Biochemist: The target is a DUF3227 domain-containing protein from a Candidatus Bathyarchaeota archaeon.

Target sequence: MDEFERLLLKTIDETLRYTFGDVTTQAIYDYLEKKSCPISEIPRKLNTFSIELRMILGTGRRQILGSAAILEKTILKKLCLKLGIEFNEKGPVVFSDYIKKLREVYNHGKVRKF

Starting antibody Fv: VH: EVQLQESGPSLVKPSQTLSLTCSVTGDSITSGFWSWIRKFPGNKLEYMGYINFSGSARYHPSLKSRISITRDTSKNQYYLQLNSVTTEDTATYYCARQPLDYWGQGTSVTVSS VL: DIVLTQSPATLSVTPGDSVSLSCRASQSGILDIHWYQQKSHESPRLLIKYNSELVSGIPSRFSGSGSGTDFTLSINSVETEDFGMYFCQQDDYYLFTFGGGTKLEIK

The predicted pose of the binder on its target:
Amino acid sequence: MDEFERLLLKTIDETLRYTFGDVTTQAIYDYLEKKSCPISEIPRKLNTFSIELRMILGTGRRQILGSAAILEKTILKKLCLKLGIEFNEKGPVVFSDYIKKLREVYNHGKVRKF
Amino acid sequence: EVQLQESGPSLVKPSQTLSLTCSVTGDSITSGFWSWIRKFPGNKLEYMGYINFSGSARYHPSLKSRISITRDTSKNQYYLQLNSVTTEDTATYYCARQPLDYWGQGTSVTVSS
Amino acid sequence: DIVLTQSPATLSVTPGDSVSLSCRASQSGILDIHWYQQKSHESPRLLIKYNSELVSGIPSRFSGSGSGTDFTLSINSVETEDFGMYFCQQDDYYLFTFGGGTKLEIK
Repeated sequence: MDEFERLLLKTIDETLRYTFGDVTTQAIYDYLEKKSCPISEIPRKLNTFSIELRMILGTGRRQILGSAAILEKTILKKLCLKLGIEFNEKGPVVFSDYIKKLREVYNHGKVRKF
Repeated sequence: EVQLQESGPSLVKPSQTLSLTCSVTGDSITSGFWSWIRKFPGNKLEYMGYINFSGSARYHPSLKSRISITRDTSKNQYYLQLNSVTTEDTATYYCARQPLDYWGQGTSVTVSS
Repeated sequence: DIVLTQSPATLSVTPGDSVSLSCRASQSGILDIHWYQQKSHESPRLLIKYNSELVSGIPSRFSGSGSGTDFTLSINSVETEDFGMYFCQQDDYYLFTFGGGTKLEIK
């Protein structure tokens, strides 16, 4: 797992725990594992993560109004904060597409790892 | 080889603004993340904040109302401003490159009337 | 915000003793804890990264472990050059947090 994937995974984990608490977050992870999306694979299976998150939390009528879409937007906003860029409300709607753009920002920054 | 050097006043009066400069050679501050850290007389370390490759800064929550980190890319320097200082801000101030592999020598700052 | 609480504040040992230094996080999660040694008049030196990865060039008597909220730096058979301050540091992605430190001193 590269450094950007670890940043993403920690940000997802922080968001889930803040939103749902530890017990519910673990239940979400147990469900995802049964769907072939264990924690370590989430950064490489973002479409699966997004789909299964909607199955668990409901999508509402539209991504903007659904609880899964709100959670994904929260994750994106936290990532933008960590990378020091402004969240773009007009950016990609699909979660994995926005993450791909954020990876490009990360790579351009030449961020050093431990 | 990367080198960082702090400069600024060694004595600041309470309620004034502490201003420090970090001069960087051997690397560009337009890459990665660049930090300010301080060490208090009791050997406690506090991470104060950073400025990153895009010029964006983040600050430790305890300081966020008083701190500003800025840069001048043409001089390859970045700066600390700490407003409204008290005697509790007396410390050795370090600049460092993330992931804290290169540190300046530190500059001692005393806040006293 | 995550607070790191290190214990004990001071640990007095004889060279050859094996010791464990504690770092406790105020919140659980996927945490990256790094461990530093700082001797008098020196900058901190990284010993352990990502909870348990030994940094190249650091003696194998140092090891890190832990998960959840409890993290440990272990020194197997303390040597005289090991005395000094030890800090754990949480990596909240670029906005770091240090623990209060543990002083390892000769008994």

Every structure and binding effect we discuss is computed rather than measured.

The first trial is H:F33N+H:R58Y+L:F96L, numbering sequentially along the heavy (H:) and light (L:) chains and leaving target residues unprefixed. H:Phe33 rests on Val111, H:Arg58 on Leu81 and L:Phe96 on Phe114. What happens to the bound state?

Structural biologist: It is predicted to be greatly destabilised, with no reliable pose. Losing both phenylalanines may strip away hydrophobic packing, though the substitutions cannot be judged separately.

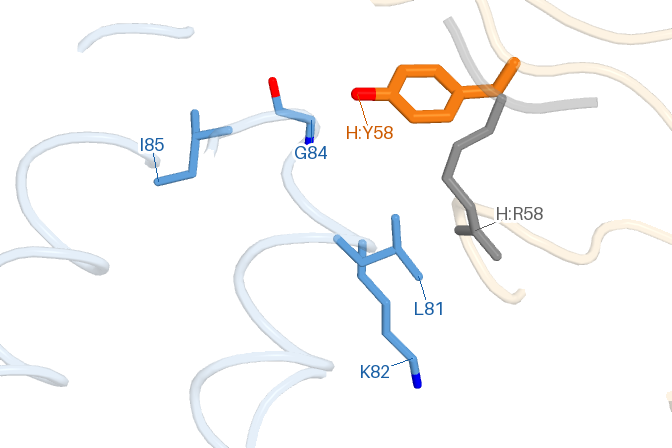
H:R58Y near Leu81, Lys82 and Gly84, with the old side chain gray, the new one orange and target residues blue. Each close-up shows one of several predicted models, with close polar atoms joined by dashes; the text goes by what most predictions agree on, which may be fewer bonds.

Biochemist: In H:R97F+L:D32L+L:F96R, H:Arg97 lies against the like-charged Arg112, L:Asp32 forms salt bridges with Arg6 and Lys10, and L:Phe96 meets Phe114. Suppose I claim the variant binds better?

Structural biologist: I disagree; predicted binding is far worse, and the placement is uncertain. Removing an acid from a basic patch could outweigh any relief of repulsion. We keep the starting sequence as the working design.

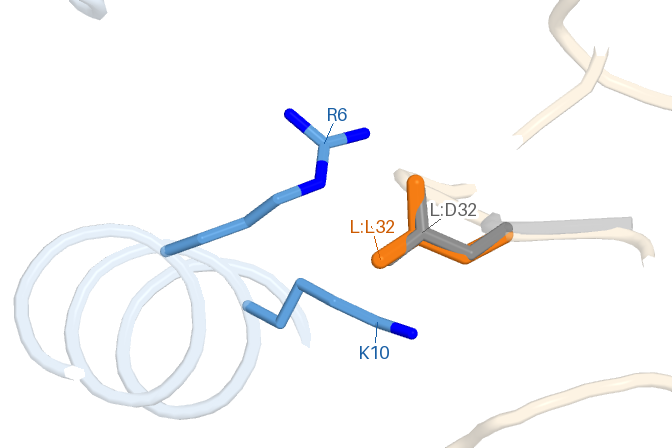
L:D32L beside Arg6 and Lys10, overlaid on the earlier pose.

Biochemist: Evaluate H:S56A+H:R58L. In CDR-H2, H:Ser56 hydrogen-bonds to the Gly84 backbone and H:Arg58 contacts Leu81.

Structural biologist: Predicted affinity increases, and this becomes the working design. H:Ala56 sits on Gly84 and H:Leu58 on Leu81, while H:Asp101 reaches Phe114. Hydrogen bonds from H:Ser56 and H:Ser54 to Gly84 disappear, as does some packing on Val111, so the contacts don't readily explain the gain.

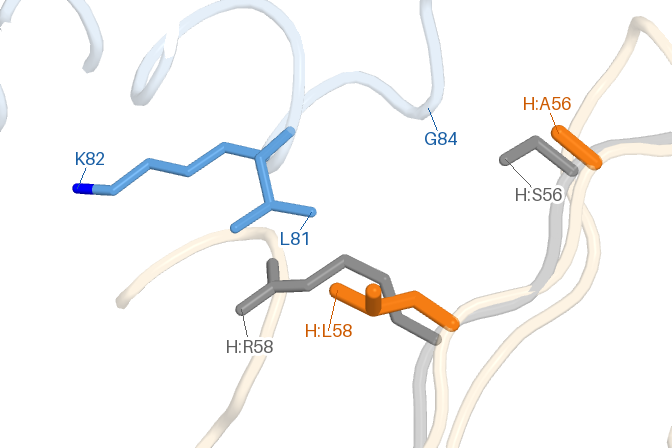
H:S56A+H:R58L beside Leu81, Lys82 and Gly84.

Biochemist: H:Gly32 makes a backbone-to-backbone hydrogen bond with Gly109, L:Tyr93 leans on Leu7 and L:Tyr94 on Lys82. Does binding go down after H:G32S+L:Y93L+L:Y94D?

Structural biologist: Yes, it is predicted to fall sharply, leaving no dependable pose. Serine may crowd the close backbone approach, or the CDR-L3 rings may be missed.

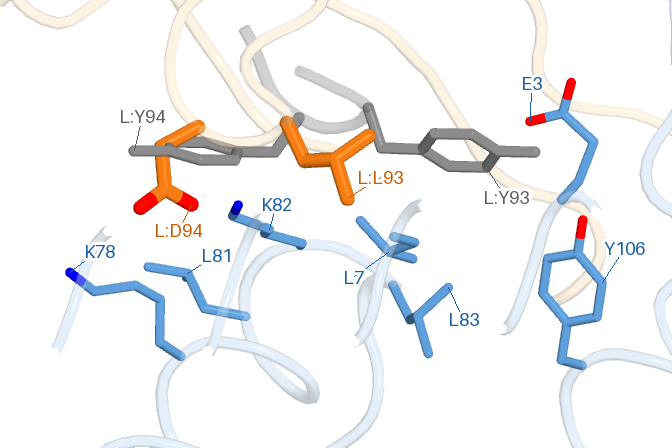
L:Y93L+L:Y94D near Leu7, Leu81 and Lys82, overlaid on the earlier pose.

Biochemist: L:Gly29 grazes Asp13 and Arg17, L:Asp91 bonds through its backbone to Lys10 while lying near Glu3, and L:Tyr93 covers Leu7. Does L:G29P+L:D91E+L:Y93Q bind more or less avidly?

Structural biologist: Much less avidly, by prediction, and no pose is trustworthy. Proline could distort CDR-L1, glutamate could bring its charge nearer Glu3, and glutamine offers Leu7 less hydrophobic surface.

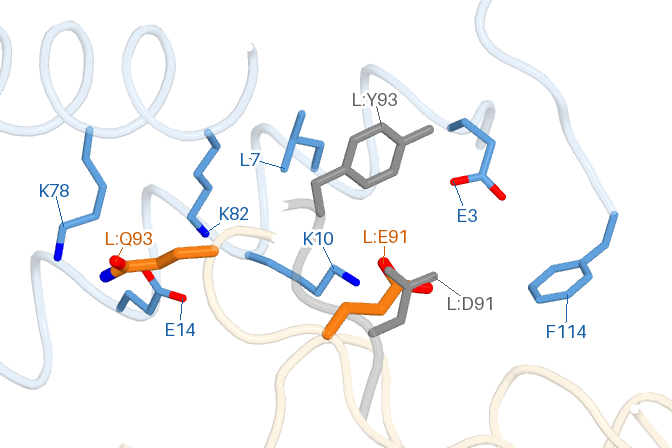
L:D91E+L:Y93Q near Glu3, Leu7 and Lys10, overlaid on the earlier pose.

Biochemist: H:Ser31 in CDR-H1 touches Lys110. Up, down or flat after H:S31L?

Structural biologist: Predicted binding goes down. Leucine still touches Lys110, so no lost contact explains it; this charged loop may prefer a polar neighbour.

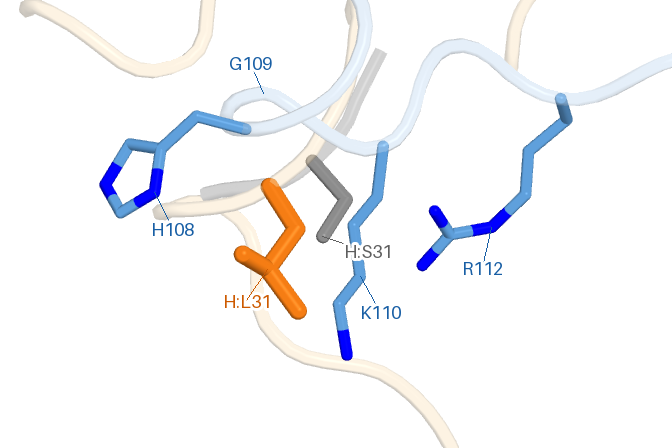
H:S31L beside Gly109, Lys110 and Arg112.

Biochemist: H:Pro99 lies along Arg112, Lys113 and Phe114, H:Asp101 touches Phe114, and L:Ser28 hydrogen-bonds to Arg17 and Asp22. How does H:P99W+H:D101L+L:S28W affect the bound state?

Structural biologist: Its computed stability is essentially unaltered, so the working design stays. H:Trp99 contacts Lys113 and Phe114, H:Leu101 meets Phe114, and L:Trp28 lies on Arg17. Added nonpolar surface may just offset the lost hydrogen bonds.

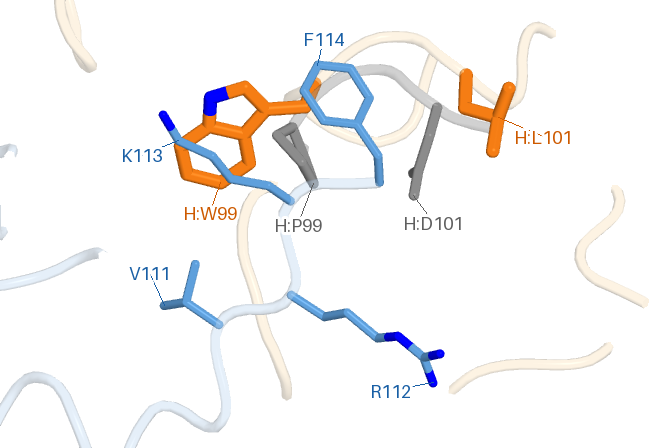
H:P99W+H:D101L beside Arg112, Lys113 and Phe114.

Biochemist: H:Gly32 pairs with the Gly109 backbone. L:Ile30 nestles against Leu9, Lys10 and Asp13, while L:Tyr50 hydrogen-bonds to Glu3 and contacts Arg6 and Phe114. My claim is that H:G32Q+L:I30Q+L:Y50H binds better. Agreed?

Structural biologist: No, it is predicted to bind far worse, without a settled pose. Glutamine may be too bulky to replace the glycine, or too polar to replace isoleucine against Leu9.

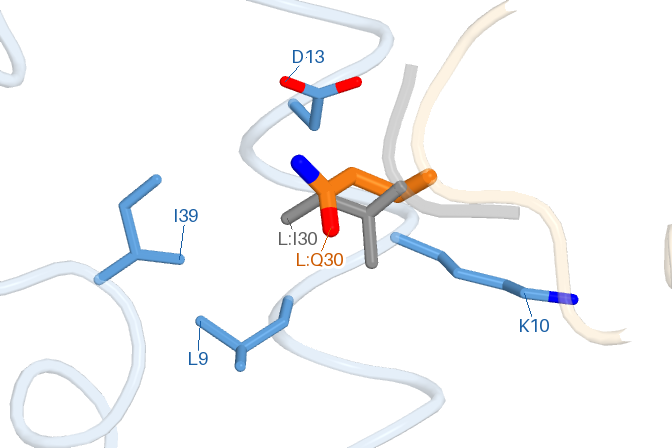
L:I30Q beside Leu9, Lys10, Asp13 and Ile39.

Biochemist: H:Phe33 spans Leu83 and Val111. What does H:F33G do to affinity?

Structural biologist: Predicted affinity decreases. Glycine makes no consistent target contact, and H:Phe53 loses Val105. New backbone hydrogen bonds elsewhere don't compensate, which suggests the ring fills a useful hydrophobic space.

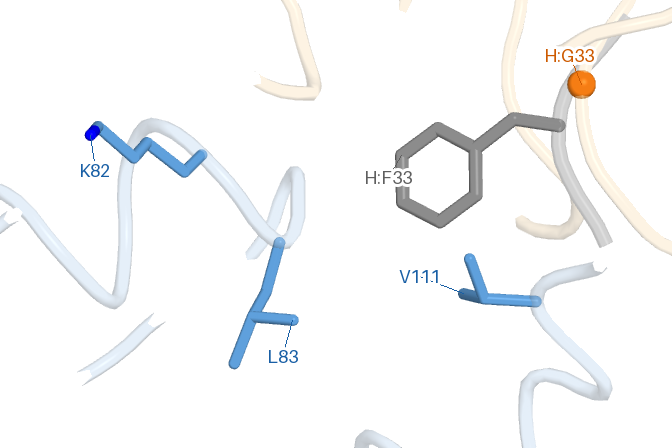
H:F33G near Lys82, Leu83 and Val111.

Biochemist: H:Asn52 hydrogen-bonds to the Leu83 backbone, L:Gly29 skims Asp13 and Arg17, and L:Asp32 pairs with Arg6 and Lys10. Does H:N52E+L:G29Y+L:D32A lower binding?

Structural biologist: Yes, steeply in the prediction, and the binder's position is unresolved. Glutamate cannot donate a hydrogen bond as asparagine can, and alanine cannot form salt bridges. Either could contribute, as could tyrosine's bulk.

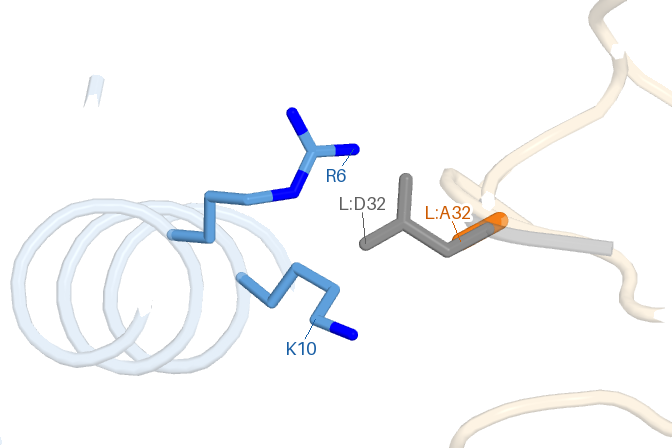
L:D32A beside Arg6 and Lys10, overlaid on the earlier pose.

Biochemist: H:Phe53 rests on Val105 and Gly109, H:Leu58 on Leu81, and H:Pro99 on the tail from Arg112 to Phe114. Is H:F53W+H:L58R+H:P99R a more or less avid binder?

Structural biologist: More avid, as modelled, so all these substitutions enter the working design. H:Trp53 extends to Val111, the restored H:Arg58 hydrogen-bonds to the Leu81 backbone, and H:Arg99 forms a salt bridge with Glu3 while touching Phe114. Wider packing and charge pairing are both plausible contributors.

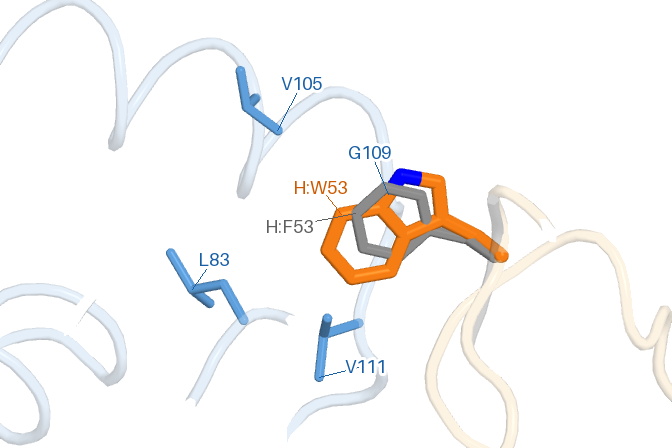
H:F53W beside Val105, Gly109 and Val111.

Biochemist: H:Tyr50 hydrogen-bonds to the backbone at Lys82 and Gly84. After H:Y50F, is binding up, down or flat?

Structural biologist: Up, by prediction, and we carry it forward. H:Phe50 settles against Leu83 and Gly84, H:Asn52 gains a hydrogen bond to the Gly84 backbone, and H:Trp53 reaches Ile85. Removing the hydroxyl seems to let CDR-H2 seat more snugly.

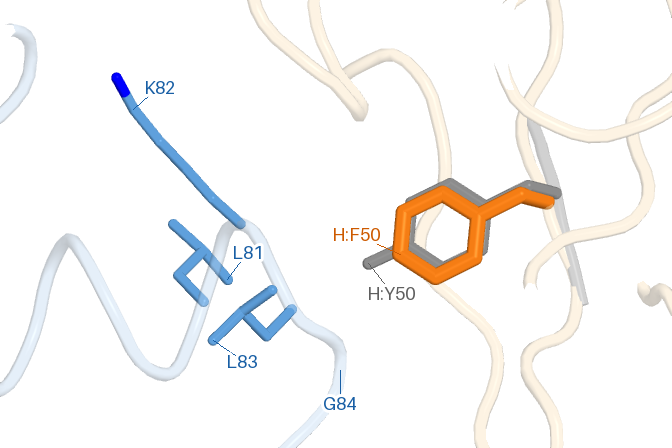
H:Y50F beside Lys82, Leu83 and Gly84.

Biochemist: H:Arg58 bonds to the Leu81 backbone and lies on Gly84; H:Arg99 engages Glu3 and Phe114. How would you characterise the bound state after H:R58Y+H:R99L?

Structural biologist: Strongly destabilised in the model. Tyrosine still touches Leu81 and leucine Phe114, but the hydrogen bond and salt bridge vanish, and H:Phe50 leaves Leu83. Packing alone apparently cannot replace these polar links.

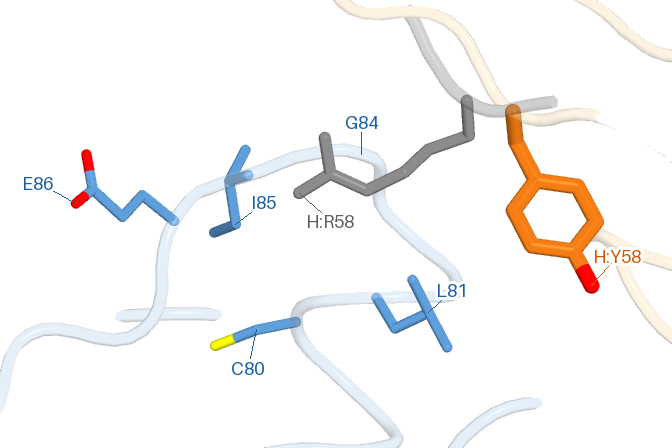
H:R58Y beside Leu81, Gly84 and Ile85.

Biochemist: H:Phe50 covers Leu83 and Gly84, H:Trp53 contacts Ile85, Val105, Tyr106, Gly109 and Val111, and H:Arg99 pairs with Glu3. I propose that H:F50Y+H:W53F+H:R99N binds better. Do you agree?

Structural biologist: I disagree; predicted binding is worse. H:Tyr50 only brushes Lys82, H:Phe53 keeps just Gly109 and Val111, and H:Asn99 trades the salt bridge for a hydrogen bond to the Lys113 backbone. Reduced hydrophobic coverage is probably part of the cost.

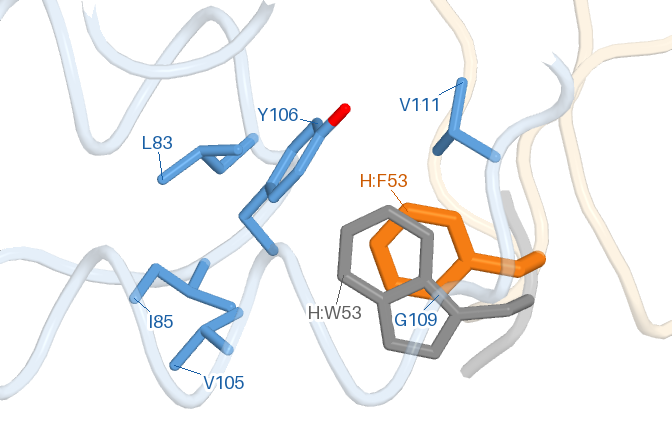
H:W53F among Ile85, Val105, Tyr106, Gly109 and Val111.

Biochemist: H:Ser31 touches Lys110, and L:Asp32 now pairs with Arg6 alone. Assess the effect of H:S31Q+L:D32E.

Structural biologist: There is no discernible effect on predicted affinity, so neither is kept. H:Gln31 retains Lys110 and hydrogen-bonds to Arg112, while L:Glu32 preserves the salt bridge. Both sites seem to accept a longer side chain with similar polarity or charge.

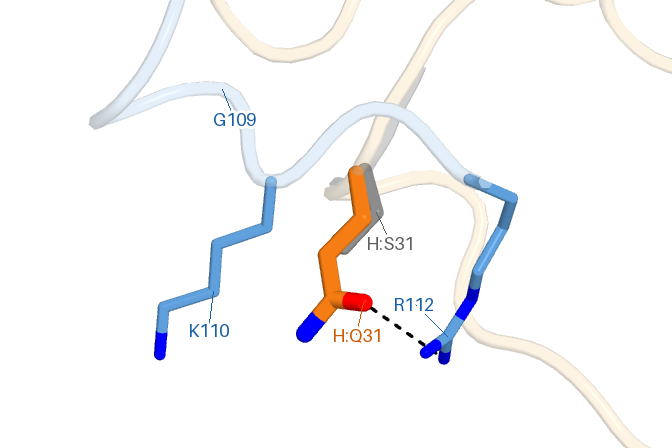
H:S31Q beside Gly109, Lys110 and Arg112.

Biochemist: H:Asp27 forms a salt bridge with Arg112, and H:Arg58 lies across Leu81 and Gly84, bonding to the Leu81 backbone. Does binding drop with H:D27W+H:R58N?

Structural biologist: Yes, it is predicted to drop. Tryptophan touches Arg112 without pairing with its charge, and asparagine keeps the hydrogen bond but loses the packing. Either loss could matter, and CDR-H3 also gives up contacts with Val111 and Arg112.

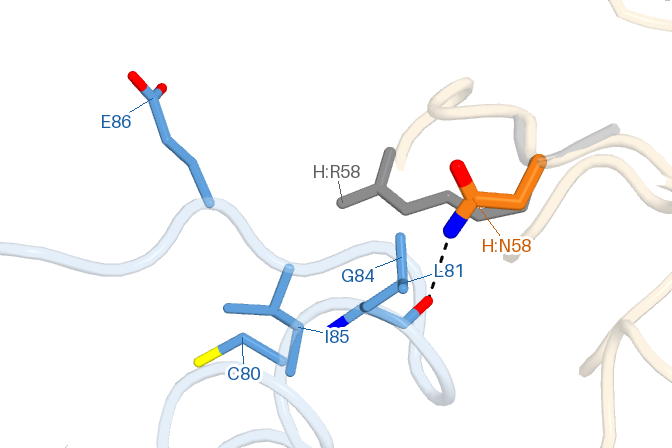
H:R58N beside Leu81, Gly84 and Ile85.

Biochemist: H:Ser54 lightly brushes Gly84, and H:Arg99 contacts Glu3 and Phe114. Does H:S54V+H:R99P bind less or more avidly?

Structural biologist: Far less avidly, according to the prediction. Valine adds little at Gly84, and proline touches Arg112 and Phe114 but cannot pair with Glu3. H:Phe33 and H:Phe50 both lose Leu83, so the disturbance seems to extend beyond the salt bridge.

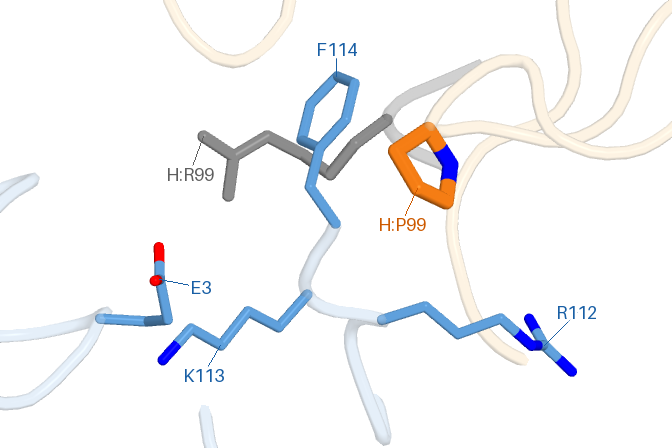
H:R99P near Glu3, Arg112 and Phe114.

Biochemist: H:Ala56 sits against Gly84. Up, down or flat for H:A56T?

Structural biologist: Predicted binding is flat, so alanine stays. Threonine keeps the contact and hydrogen-bonds to the Gly84 backbone, perhaps only repaying the cost of shedding water.

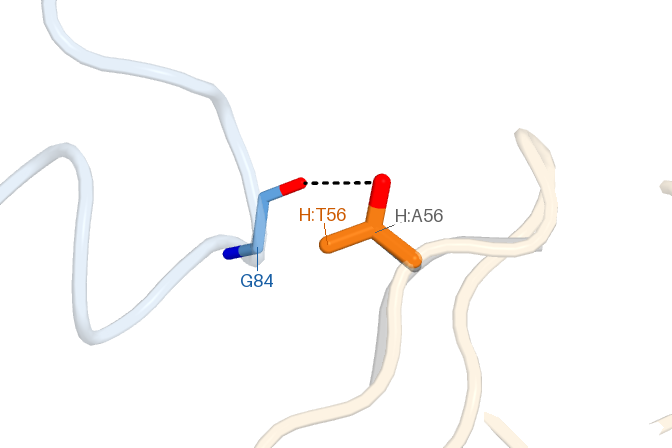
H:A56T beside Gly84.

Biochemist: Which design comes out best overall, and what does this target want?

Structural biologist: The best carries H:Y50F+H:F53W+H:S56A+H:P99R, with H:Arg58 restored and the light chain unchanged. It is predicted to bind far better than the start, with a confidently modelled interface.

Its sequences are: VH: EVQLQESGPSLVKPSQTLSLTCSVTGDSITSGFWSWIRKFPGNKLEYMGFINWSGAARYHPSLKSRISITRDTSKNQYYLQLNSVTTEDTATYYCARQRLDYWGQGTSVTVSS VL: DIVLTQSPATLSVTPGDSVSLSCRASQSGILDIHWYQQKSHESPRLLIKYNSELVSGIPSRFSGSGSGTDFTLSINSVETEDFGMYFCQQDDYYLFTFGGGTKLEIK

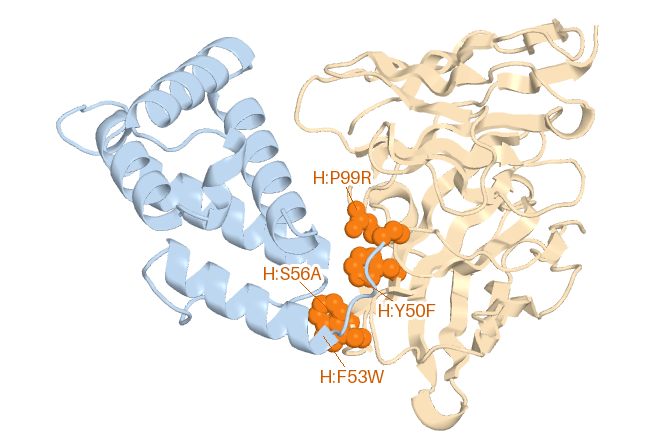
The whole final complex, with the target pale blue, the binder pale orange and side chains that differ from the start as orange spheres.

The predictions favor aromatic packing on the surface formed by Leu83, Ile85, Val105 and Val111, supplied by H:Phe33, H:Phe50 and H:Trp53. Single substitutions support keeping the ring of H:Phe33 and leaving the hydroxyl off H:Phe50. They also allow alanine or threonine at H:56 and disfavor leucine at H:31.

The remaining evidence comes from combined substitutions and is less certain. It favors complementary charges: H:Arg99 for Glu3, H:Asp27 for Arg112, and aspartate or glutamate at L:32 for Arg6. H:Gly32, H:Asn52 and H:Arg58 hydrogen-bond to the target backbone, while L:Ile30, L:Tyr93 and L:Tyr94 pack against its helices, and residues from both chains surround Phe114. The predictions argue against removing those salt bridges, enlarging H:Gly32, or trading these light-chain packing residues for polar ones. An extra hydrogen bond alone need not improve predicted binding.